A glutamate on a helix of our target, a GYD domain-containing protein from Chloroflexota, meets several heavy-chain residues of an antibody Fv. Every structure and binding effect I describe is computed, not measured.

Here is the target: MKHMAILTHGPETCAAAIAEIGDKANSALAQLEVGSEKNGVTIEGFWVDPPGHQFYLLADAPNAHAVSQLTVELQLFHWNTVDIHAVITVEEARSLIAH

And here is the starting antibody: VH: EVQLQESGPSLVKPSQTLSLTCSVTGDSRTHFLWSWIRKFPGNKLEYMGYIDILGSTGYHPSLKSRISITRDTSKNQYYLQLNSVTTEDTATYYCASGSGSVWGAGTTVTVSS VL: DIVLTQSPATLSVTPGDSVSLSCRASQSVDGYLHWYQQKSHESPRLLIKYADRLASGIPSRFSGSGSGTDFTLSINSVETEDFGMYFCQQLYTSISTFGGGTKLEIK

Predicted starting complex, target first:
Amino acid sequence: MKHMAILTHGPETCAAAIAEIGDKANSALAQLEVGSEKNGVTIEGFWVDPPGHQFYLLADAPNAHAVSQLTVELQLFHWNTVDIHAVITVEEARSLIAH
Amino acid sequence: EVQLQESGPSLVKPSQTLSLTCSVTGDSRTHFLWSWIRKFPGNKLEYMGYIDILGSTGYHPSLKSRISITRDTSKNQYYLQLNSVTTEDTATYYCASGSGSVWGAGTTVTVSS
Amino acid sequence: DIVLTQSPATLSVTPGDSVSLSCRASQSVDGYLHWYQQKSHESPRLLIKYADRLASGIPSRFSGSGSGTDFTLSINSVETEDFGMYFCQQLYTSISTFGGGTKLEIK
């Protein structure tokens, strides 16, 4: 089941401005392969929006808790608010409204 | 499937730079990190460092002053450089996936006069 | 650095015996612990992923258990092909570490 996770931080906790947060961001990327595999999460896309202070993660996972646990284990929730949305493709949405 | 193969010299003189190449073939889309690991003649393994898909690196603290890991994404190759080697750097060198699911065959490097 | 301490350093057994190998971490690694087998002149072979998950193609006589700091690799009824070195690796931190290894040898 696909999930879009939106991670939002402030300018005062930005990886580009604070070395300690930059180290945490680098560590998260270094742990992404093992962390996602351990938590049953498949990463389908990962994007950054530097001016918006946001990361976007498209993940296939059994539920939102698996995605949430991944963000905890990557130490991302410590400096980001994490919003997780269950999402479907436009084709899947068509199938739901078809009779 | 991914395959890894290390290549480089088998003999390096003390004080010189050891340079190795890891060639990655196959479907690497699920791999976000590549590691260099070495095994010493006492059957001790040392994790040397990594490079991620954005080119960011991390190194073992004991090697930090003399190690460099780089890449050429057009060739899908990853490079290990270890400066100022001594006989204590004699080891078998491996590249591996970040999860440890795939390892190269290893290349043995002897540091000797 | 997270230090992994493997014990015993050497384990001498006869084929058919069942054995347990220990890996102890200096601090919690949650379940981010792998076990490898390495025979002479071969690359490490992943046996157990994430403490207790059998890797693809590995015989079911191998199993793993533990979490946090104390981990165990078990081999039920050792076969002659199982002799060699066994290593644990923590993947909890971005700079990974290995245990010192346990040599499994024929008695």
């Amino acid at each position: 089941m696909k999930h879009m996770a939106i991670l939002t931080h402030g300018p005062e906790t930005c990886a580009a401005a604070i070395a300690e947060i930059g180290d945490k961001a680098n560590s998260a990327l270094a742990q992404l392969e093992v962390g996602s595999e351990k938590n049953g999460v498949t990463i389908e896309g990962f994007w950054v929006d530097p001016p918006g202070h946001q990361f976007y993660l498209l993940a296939d996972a059994p539920n939102a808790h698996a995605v949430s646990q991944l963000t905890v284990e990557l130490q991302l929730f410590h400096w980001n608010t994490v919003d997780i949305h269950a999402v479907i493709t436009v084709e899947e949405a068509r199938s739901l409204i078809a009779h | 499937e991914v395959q890894l193969q290390e290549s480089g010299p088998s003999l390096v003189k003390p004080s010189q730079t050891l340079s190795l190449t890891c060639s990655v073939t196959g479907d690497s889309r699920t791999h976000f990190l590549w590691s260099w690991i070495r095994k010493f003649p006492g059957n001790k393994l040392e994790y040397m460092g990594y490079i991620d898909i954005l080119g960011s690196t991390g190194y073992h603290p004991s090697l930090k002053s003399r190690i460099s890991i780089t890449r050429d994404t057009s060739k899908n190759q990853y490079y290990l450089q270890l400066n100022s080697v001594t006989t204590e750097d004699t080891a078998t060198y491996y590249c591996a996936s970040g999860s440890g699911s795939v390892w190269g065959a290893g290349t043995t490097v002897t540091v000797s006069s | 650095d997270i230090v992994l301490t493997q014990s015993p350093a050497t384990l001498s057994v006869t084929p058919g015996d069942s054995v347990s190998l220990s890996c102890r971490a200096s601090q919690s690694v949650d379940g981010y612990l792998h076990w490898y087998q390495q025979k002479s002149h071969e690359s490490p072979r992943l046996l157990i992923k994430y403490a207790d998950r059998l890797a693809s193609g590995i015989p079911s006589r191998f199993s793993g258990s533990g979490s946090g700091t104390d981990f165990t690799l078990s081999i039920n009824s050792v076969e002659t092909e199982d002799f060699g070195m066994y290593f644990c690796q923590q993947l909890y931190t971005s700079i990974s570490t290995f245990g010192g290894g346990t040599k499994l040898e024929i008695k």

Numbering is sequential along each chain. HC and LC mark the antibody's heavy and light chains, and unmarked residues are the target's. Our glutamate is Glu33, in a helical stretch from Ser27 to Asn39. The starting design is our initial running best.

We begin with HC Tyr50→Asp + HC Ser97→Asp + LC Tyr50→Leu + LC Leu91→Phe. HC Tyr50 rests on Ala30, and HC Ser97 grazes Glu33. LC Tyr50 lies against Val34, Glu37 and Lys38, hydrogen bonding to Glu37 and the Val34 backbone, while LC Leu91 touches Val34 and Gln31. The prediction is that this mutant weakens binding greatly. No reliable pose emerges. Losing two tyrosines and adding acids near an acidic helix could both hurt.

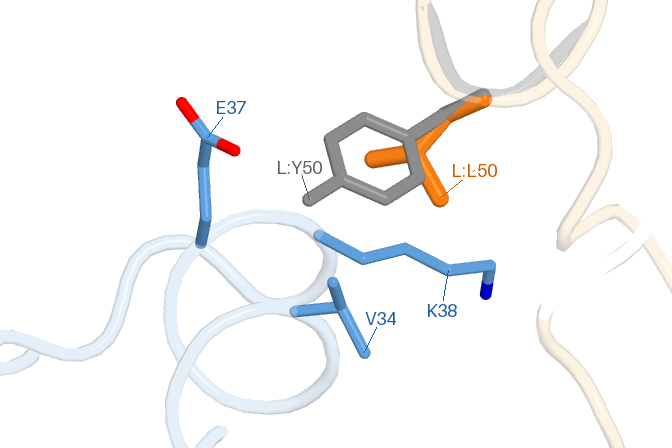
LC Tyr50→Leu is overlaid on the earlier pose beside Val34, Glu37 and Lys38, with the old side chain gray, the new one orange and the target blue. Dashes in these pictures mark polar contacts in a single prediction; the text goes by what most predictions agree on, which may be fewer bonds.

Next comes HC Ser99→Thr + LC Arg53→Lys + LC Ser94→Gly. HC Ser99 hydrogen bonds to Glu33, LC Arg53 to the Lys38 backbone, and LC Ser94 brushes Ser27, Ala30 and Gln31. Predicted engagement falls far below the running best. The threonine trades hydrogen bonds for packing on Glu33 and Val34, the lysine makes no lasting contact, and the glycine only skims Gln31. Any of these could contribute.

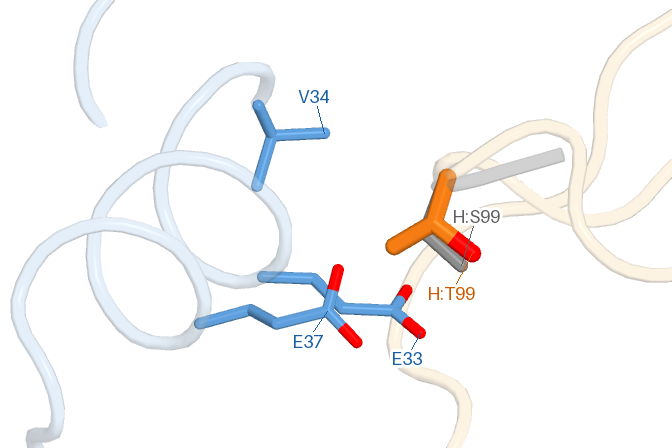
HC Ser99→Thr is shown with Glu33, Val34 and Glu37.

Now take LC Ser94→Pro alone, at that same loose contact in CDR-L3. When it is introduced, predicted binding improves, and we carry it forward. Proline settles against Ala30 and Gln31, although LC Tyr32 loses its packing on Glu73. The ring probably supplies a compact nonpolar surface and may stiffen the loop.

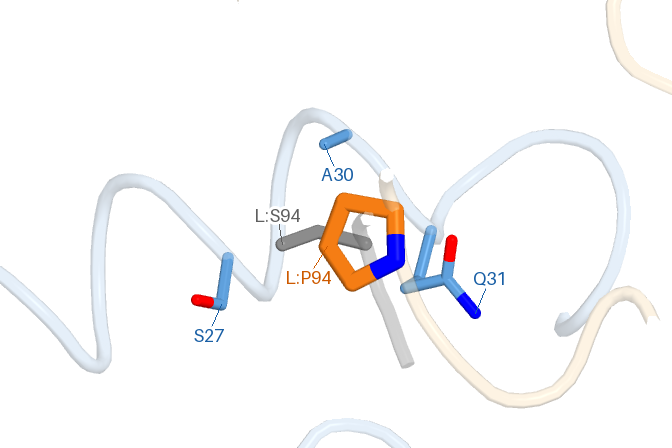
LC Ser94→Pro is shown with Ser27, Ala30 and Gln31.

HC Ser101→Arg replaces a CDR-H3 residue with no stable target contact. The expectation is that it weakens binding sharply. The arginine forms a salt bridge with Glu33, and LC Asp30 gains one with Lys38, but HC His31 loses Glu33 and HC Phe32 loses Leu32. In this setting, the new charge seems to disrupt more than it adds.

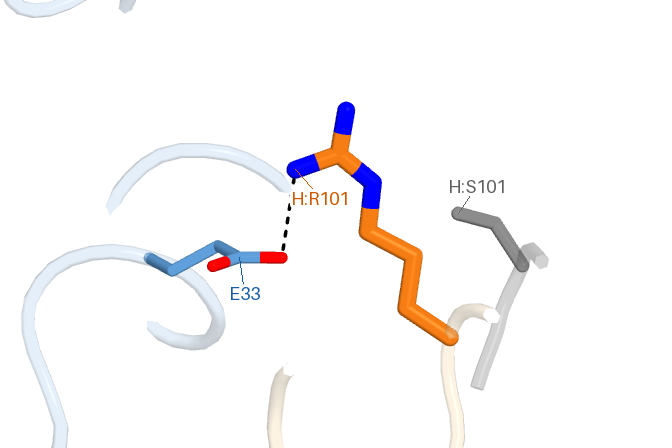
HC Ser101→Arg is shown with Glu33.

HC Gly98→Ala adds a methyl group where glycine skims Glu33 and Val34. Its modelled effect leaves engagement comparable to the running best, so we don't keep it. Alanine packs against Glu33 and LC Tyr32 regains its Glu73 packing, but HC Ser99 lets go of Glu33. Gains and losses apparently cancel.

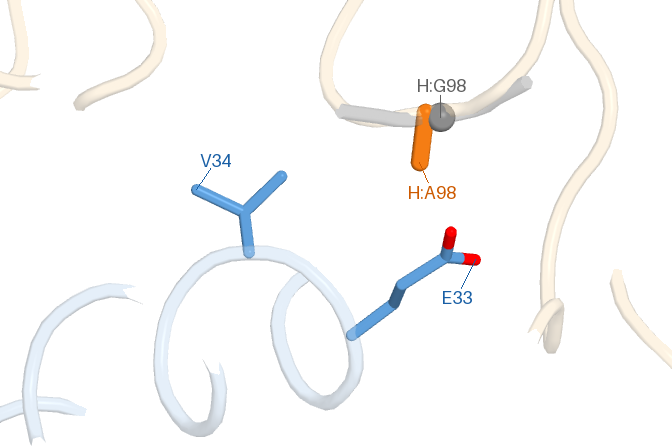
HC Gly98→Ala is shown with Glu33 and Val34.

Consider HC Ser97→Asp + HC Gly98→Glu + LC Arg53→Lys. The first two residues sit at the edge of Glu33, and the arginine holds Lys38. With these introduced, predicted binding is much weaker, and the pose is uncertain. Two carboxylates beside Glu33 would plausibly repel it, though the lysine may share the blame.

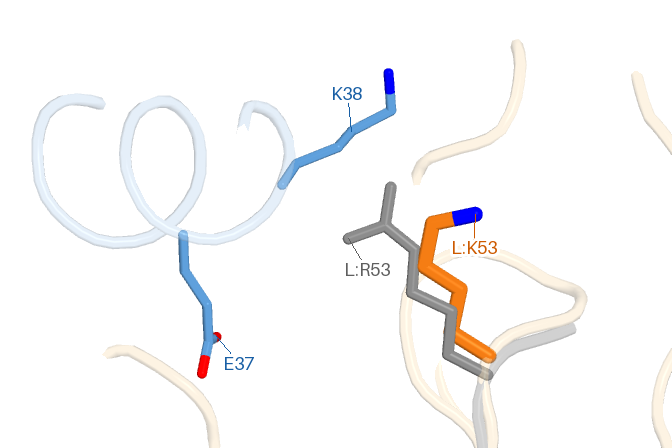
LC Arg53→Lys is overlaid on the earlier pose near Glu37 and Lys38.

Then we have HC Phe32→Thr + HC Gly98→Arg + LC Arg53→Asp + LC Leu91→Trp. HC Phe32 lies across Leu32, Glu33 and Ile43, while the others touch Glu33, Lys38 and Val34. The forecast is far weaker binding, without a trustworthy pose. Removing that aromatic ring and crowding Val34 with larger side chains are possible causes, which I can't separate.

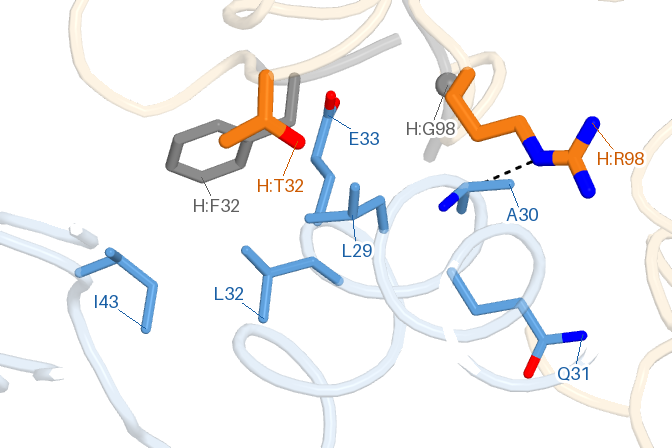
HC Phe32→Thr + HC Gly98→Arg is shown with Leu29 through Glu33, and Ile43.

What about HC Ser99→Thr by itself, replacing the serine that hydrogen bonds to Glu33? Predicted engagement is about level with the running best, which stays. Packing on Glu33 and Val34 seems to pay for the lost bonds. This suggests that our earlier mutant containing this threonine suffered mainly from its light-chain changes.

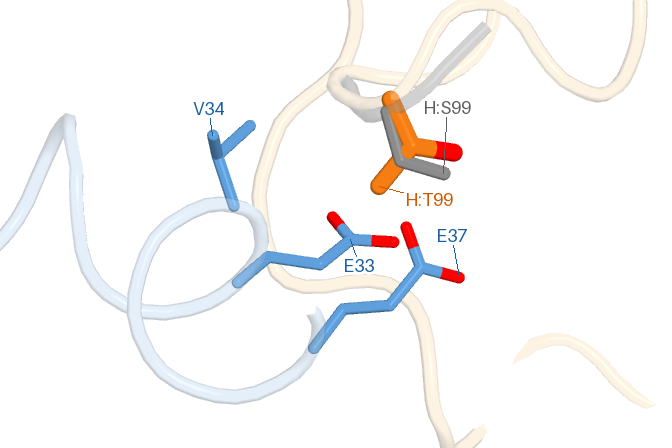
HC Ser99→Thr is shown beside Glu33, Val34 and Glu37.

LC Tyr32→Phe removes the hydroxyl from a CDR-L1 residue that lies on Val34, Gly35 and Lys38 and hydrogen bonds to Glu73. When we make this change, modelled binding weakens. The ring keeps Val34 and Lys38 but loses Gly35 and Glu73, so the hydroxyl probably helps to anchor it.

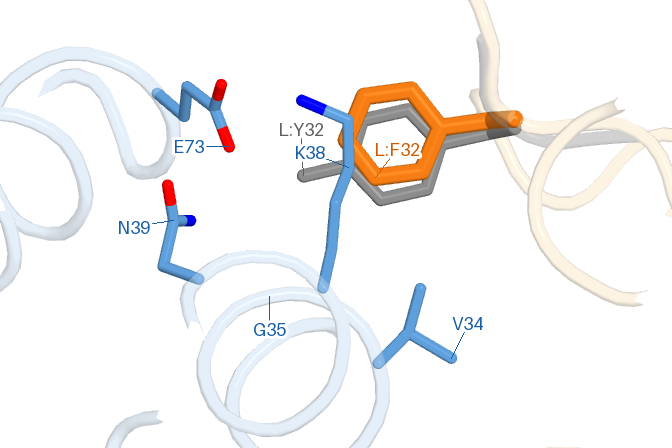
LC Tyr32→Phe is shown with Val34, Gly35, Lys38, Asn39 and Glu73.

LC Pro94→Arg replaces the ring resting on Ala30 and Gln31. The prediction is that it weakens binding. Arginine reaches Ser27 instead and forms no salt bridge. A long, flexible chain seems a poor substitute for that close fit.

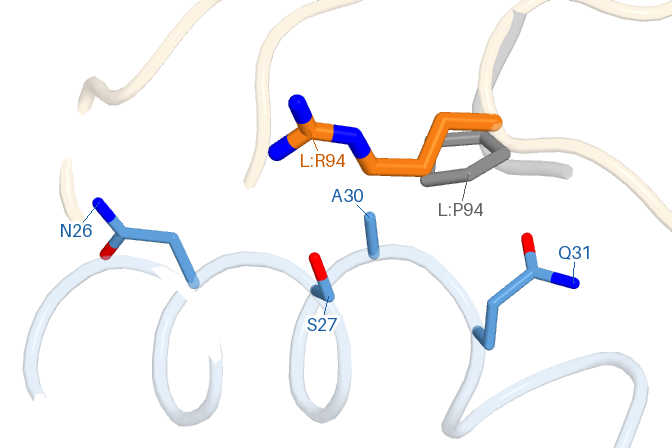
LC Pro94→Arg is shown with Asn26, Ser27, Ala30 and Gln31.

Next is HC Leu33→Ile + HC Gly98→Asp + LC Tyr32→Gln. The leucine touches Ala30 and bonds through its backbone to Glu33, the glycine borders Glu33, and the tyrosine spans Val34 to Glu73. Computed engagement is greatly reduced, with no dependable pose. An acid beside Glu33 and a missing tyrosine ring are my suspects, though neither is isolated.

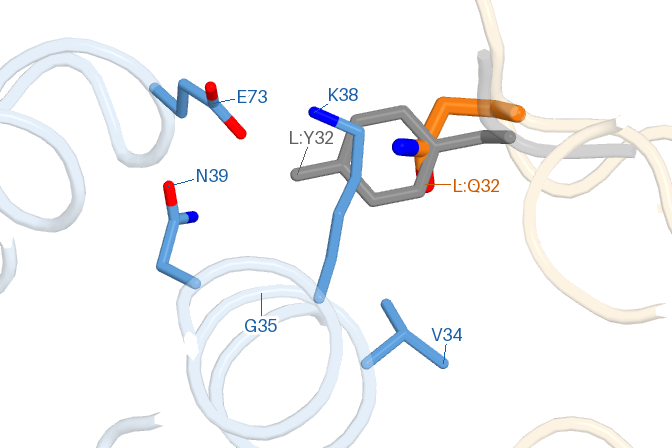
LC Tyr32→Gln is overlaid on the earlier pose with Val34, Gly35, Lys38, Asn39 and Glu73.

Now take HC Leu54→Ser + HC Gly98→Ala + HC Ser99→Thr. The leucine sits on Leu29, and the other two face Glu33. When these go in together, predicted binding improves, and this becomes the running best. Alanine packs on Glu33 and threonine extends across Glu33, Val34 and Glu37, while serine only brushes Leu29 and LC Tyr32 loses Gly35. Both CDR-H3 changes are neutral alone, so they may cooperate, or the serine may help in a way the contacts don't reveal.

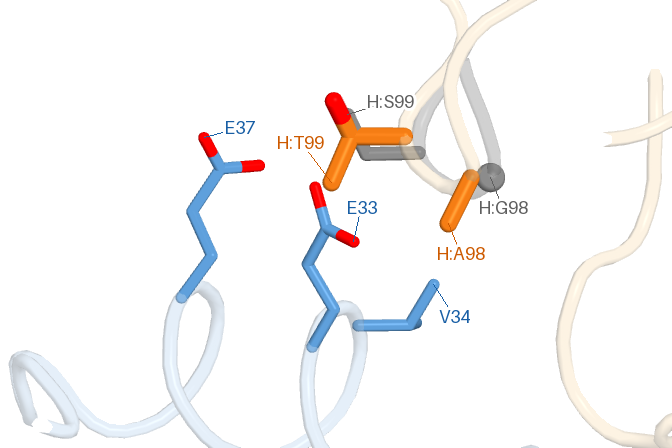
HC Ser99→Thr + HC Gly98→Ala is shown with Glu33, Val34 and Glu37.

We turn to HC Ser28→Thr + HC Ser56→Gly + HC Ser101→Arg + LC Lys49→Pro. Among the serines, only HC Ser56 reaches the target, grazing Asn26, while the framework lysine forms a salt bridge with Glu37. The expectation is stronger binding, and we keep all four. HC Arg101 now packs and pairs with Glu37, the other new residues make no lasting contact, and LC Tyr32 recovers Gly35. Earlier, this arginine went to Glu33. Removing the lysine may free Glu37 for it, although the neighboring loop residues also differ.

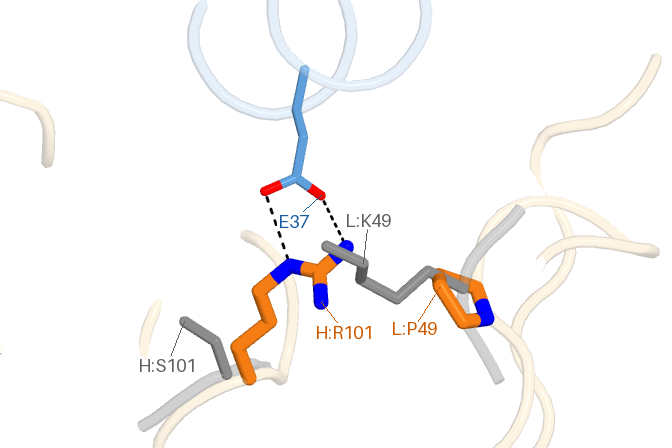
HC Ser101→Arg + LC Lys49→Pro is shown with Glu37.

HC Gly56→Ser + HC Ala98→Gly + HC Arg101→Ser restores three original residues. The glycine has no stable contact, the alanine touches Glu33, and the arginine pairs with Glu37. Predicted engagement drops far below the running best, and no convincing pose appears. With LC Lys49 already gone, Glu37 has neither positive partner, which may explain much of the loss.

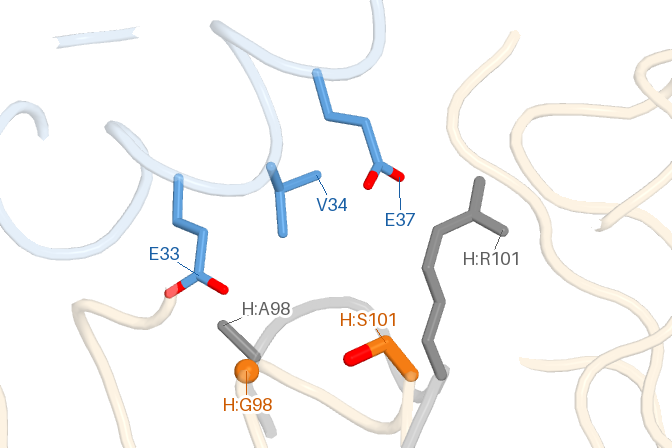
HC Arg101→Ser + HC Ala98→Gly is overlaid on the earlier pose with Glu33, Val34 and Glu37.

LC Tyr50→Ile replaces the CDR-L2 ring that covers Val34, Glu37 and Lys38 and makes hydrogen bonds there. With it introduced, modelled binding weakens. Isoleucine keeps the packing on Glu37 and Lys38 but loses Val34 and the bonds. Elsewhere, HC His31 releases Glu33, and LC Asp30 pairs with Lys38 while approaching the like-charged Glu73. Nonpolar bulk alone appears insufficient here.

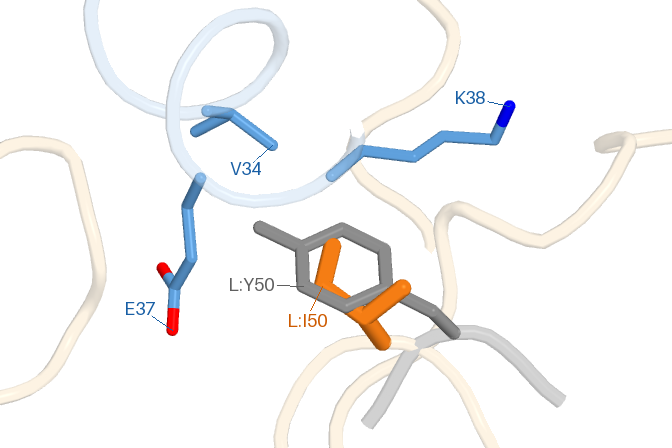
LC Tyr50→Ile is shown with Val34, Glu37 and Lys38.

Consider HC Thr99→Asn + HC Arg101→His + LC Arg53→Gln + LC Thr93→Ile. The heavy-chain pair covers Glu33, Val34 and Glu37, LC Arg53 holds Lys38, and LC Thr93 skims Gln31. The forecast is weaker binding. Asparagine hydrogen bonds to Glu33 but leaves Val34, histidine offers Glu37 a hydrogen bond instead of a salt bridge, and glutamine and isoleucine make only glancing contact. The new bonds probably can't replace what the arginines and threonine provided.

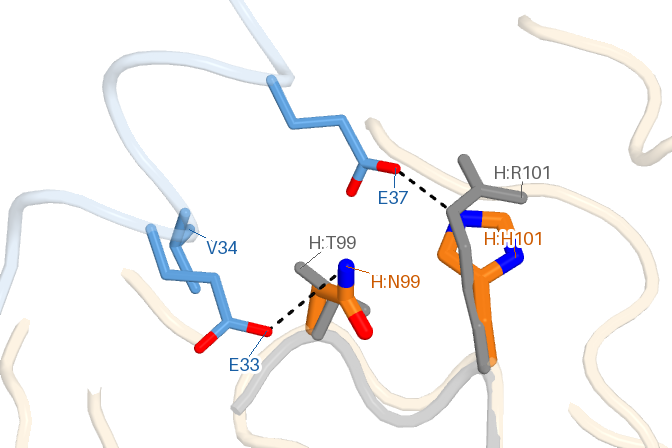
HC Thr99→Asn + HC Arg101→His is shown with Glu33, Val34 and Glu37.

Now take HC Ala98→Ser + HC Thr99→Ser + LC Arg53→Lys + LC Leu91→Val. The first two pack around Glu33, the arginine holds Lys38, and the leucine touches Val34 and Gln31. Computed engagement is greatly reduced. HC Ser98 hydrogen bonds to Glu33, but HC Ser99 hardly reaches the helix, the lysine loses Lys38, and the valine keeps only its backbone bond to Gln31. Thinner packing around Val34 and the lost arginine likely both contribute.

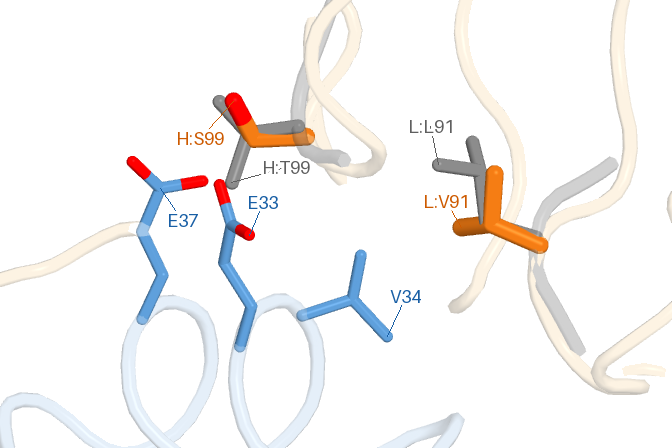
HC Thr99→Ser + LC Leu91→Val is shown with Glu33, Val34 and Glu37.

Our best design therefore carries HC Ser28→Thr + HC Leu54→Ser + HC Ser56→Gly + HC Gly98→Ala + HC Ser99→Thr + HC Ser101→Arg + LC Lys49→Pro + LC Ser94→Pro. It is predicted to bind far better than the start, with a confidently modelled interface.

Here is its sequence: VH: EVQLQESGPSLVKPSQTLSLTCSVTGDTRTHFLWSWIRKFPGNKLEYMGYIDISGGTGYHPSLKSRISITRDTSKNQYYLQLNSVTTEDTATYYCASATGRVWGAGTTVTVSS VL: DIVLTQSPATLSVTPGDSVSLSCRASQSVDGYLHWYQQKSHESPRLLIPYADRLASGIPSRFSGSGSGTDFTLSINSVETEDFGMYFCQQLYTPISTFGGGTKLEIK

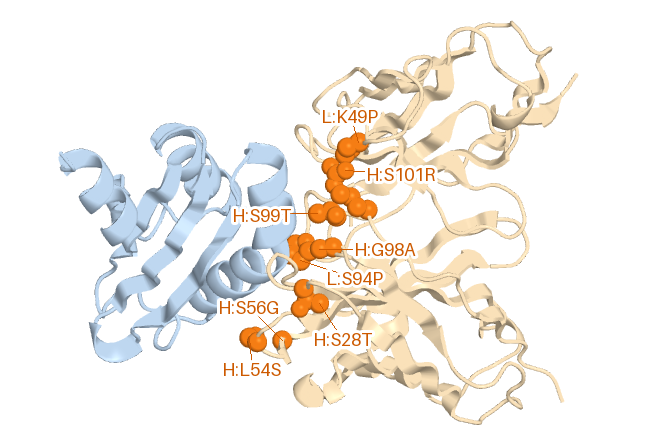
The whole final complex has the target in pale blue, the antibody in pale orange and the changed side chains as orange spheres.

So what does this target want? Around Glu33, the predictions favor HC His31 as a hydrogen-bond partner, the HC Phe32 ring reaching Leu32 and Ile43, and compact packing from HC Ala98 and HC Thr99. Glu37 suits a positive partner, here HC Arg101 with LC Lys49 removed. Along Val34 and Lys38, they favor LC Tyr32 and LC Tyr50, for both ring and hydroxyl, and at Ala30 and Gln31 they favor LC Pro94. LC Arg53 on the Lys38 backbone and LC Leu91 on Val34 look worth keeping, though neither is changed alone.

The predictions argue against acids in CDR-H3 beside Glu33, against giving up close packing for an extra hydrogen bond, and against a salt bridge that displaces existing contacts.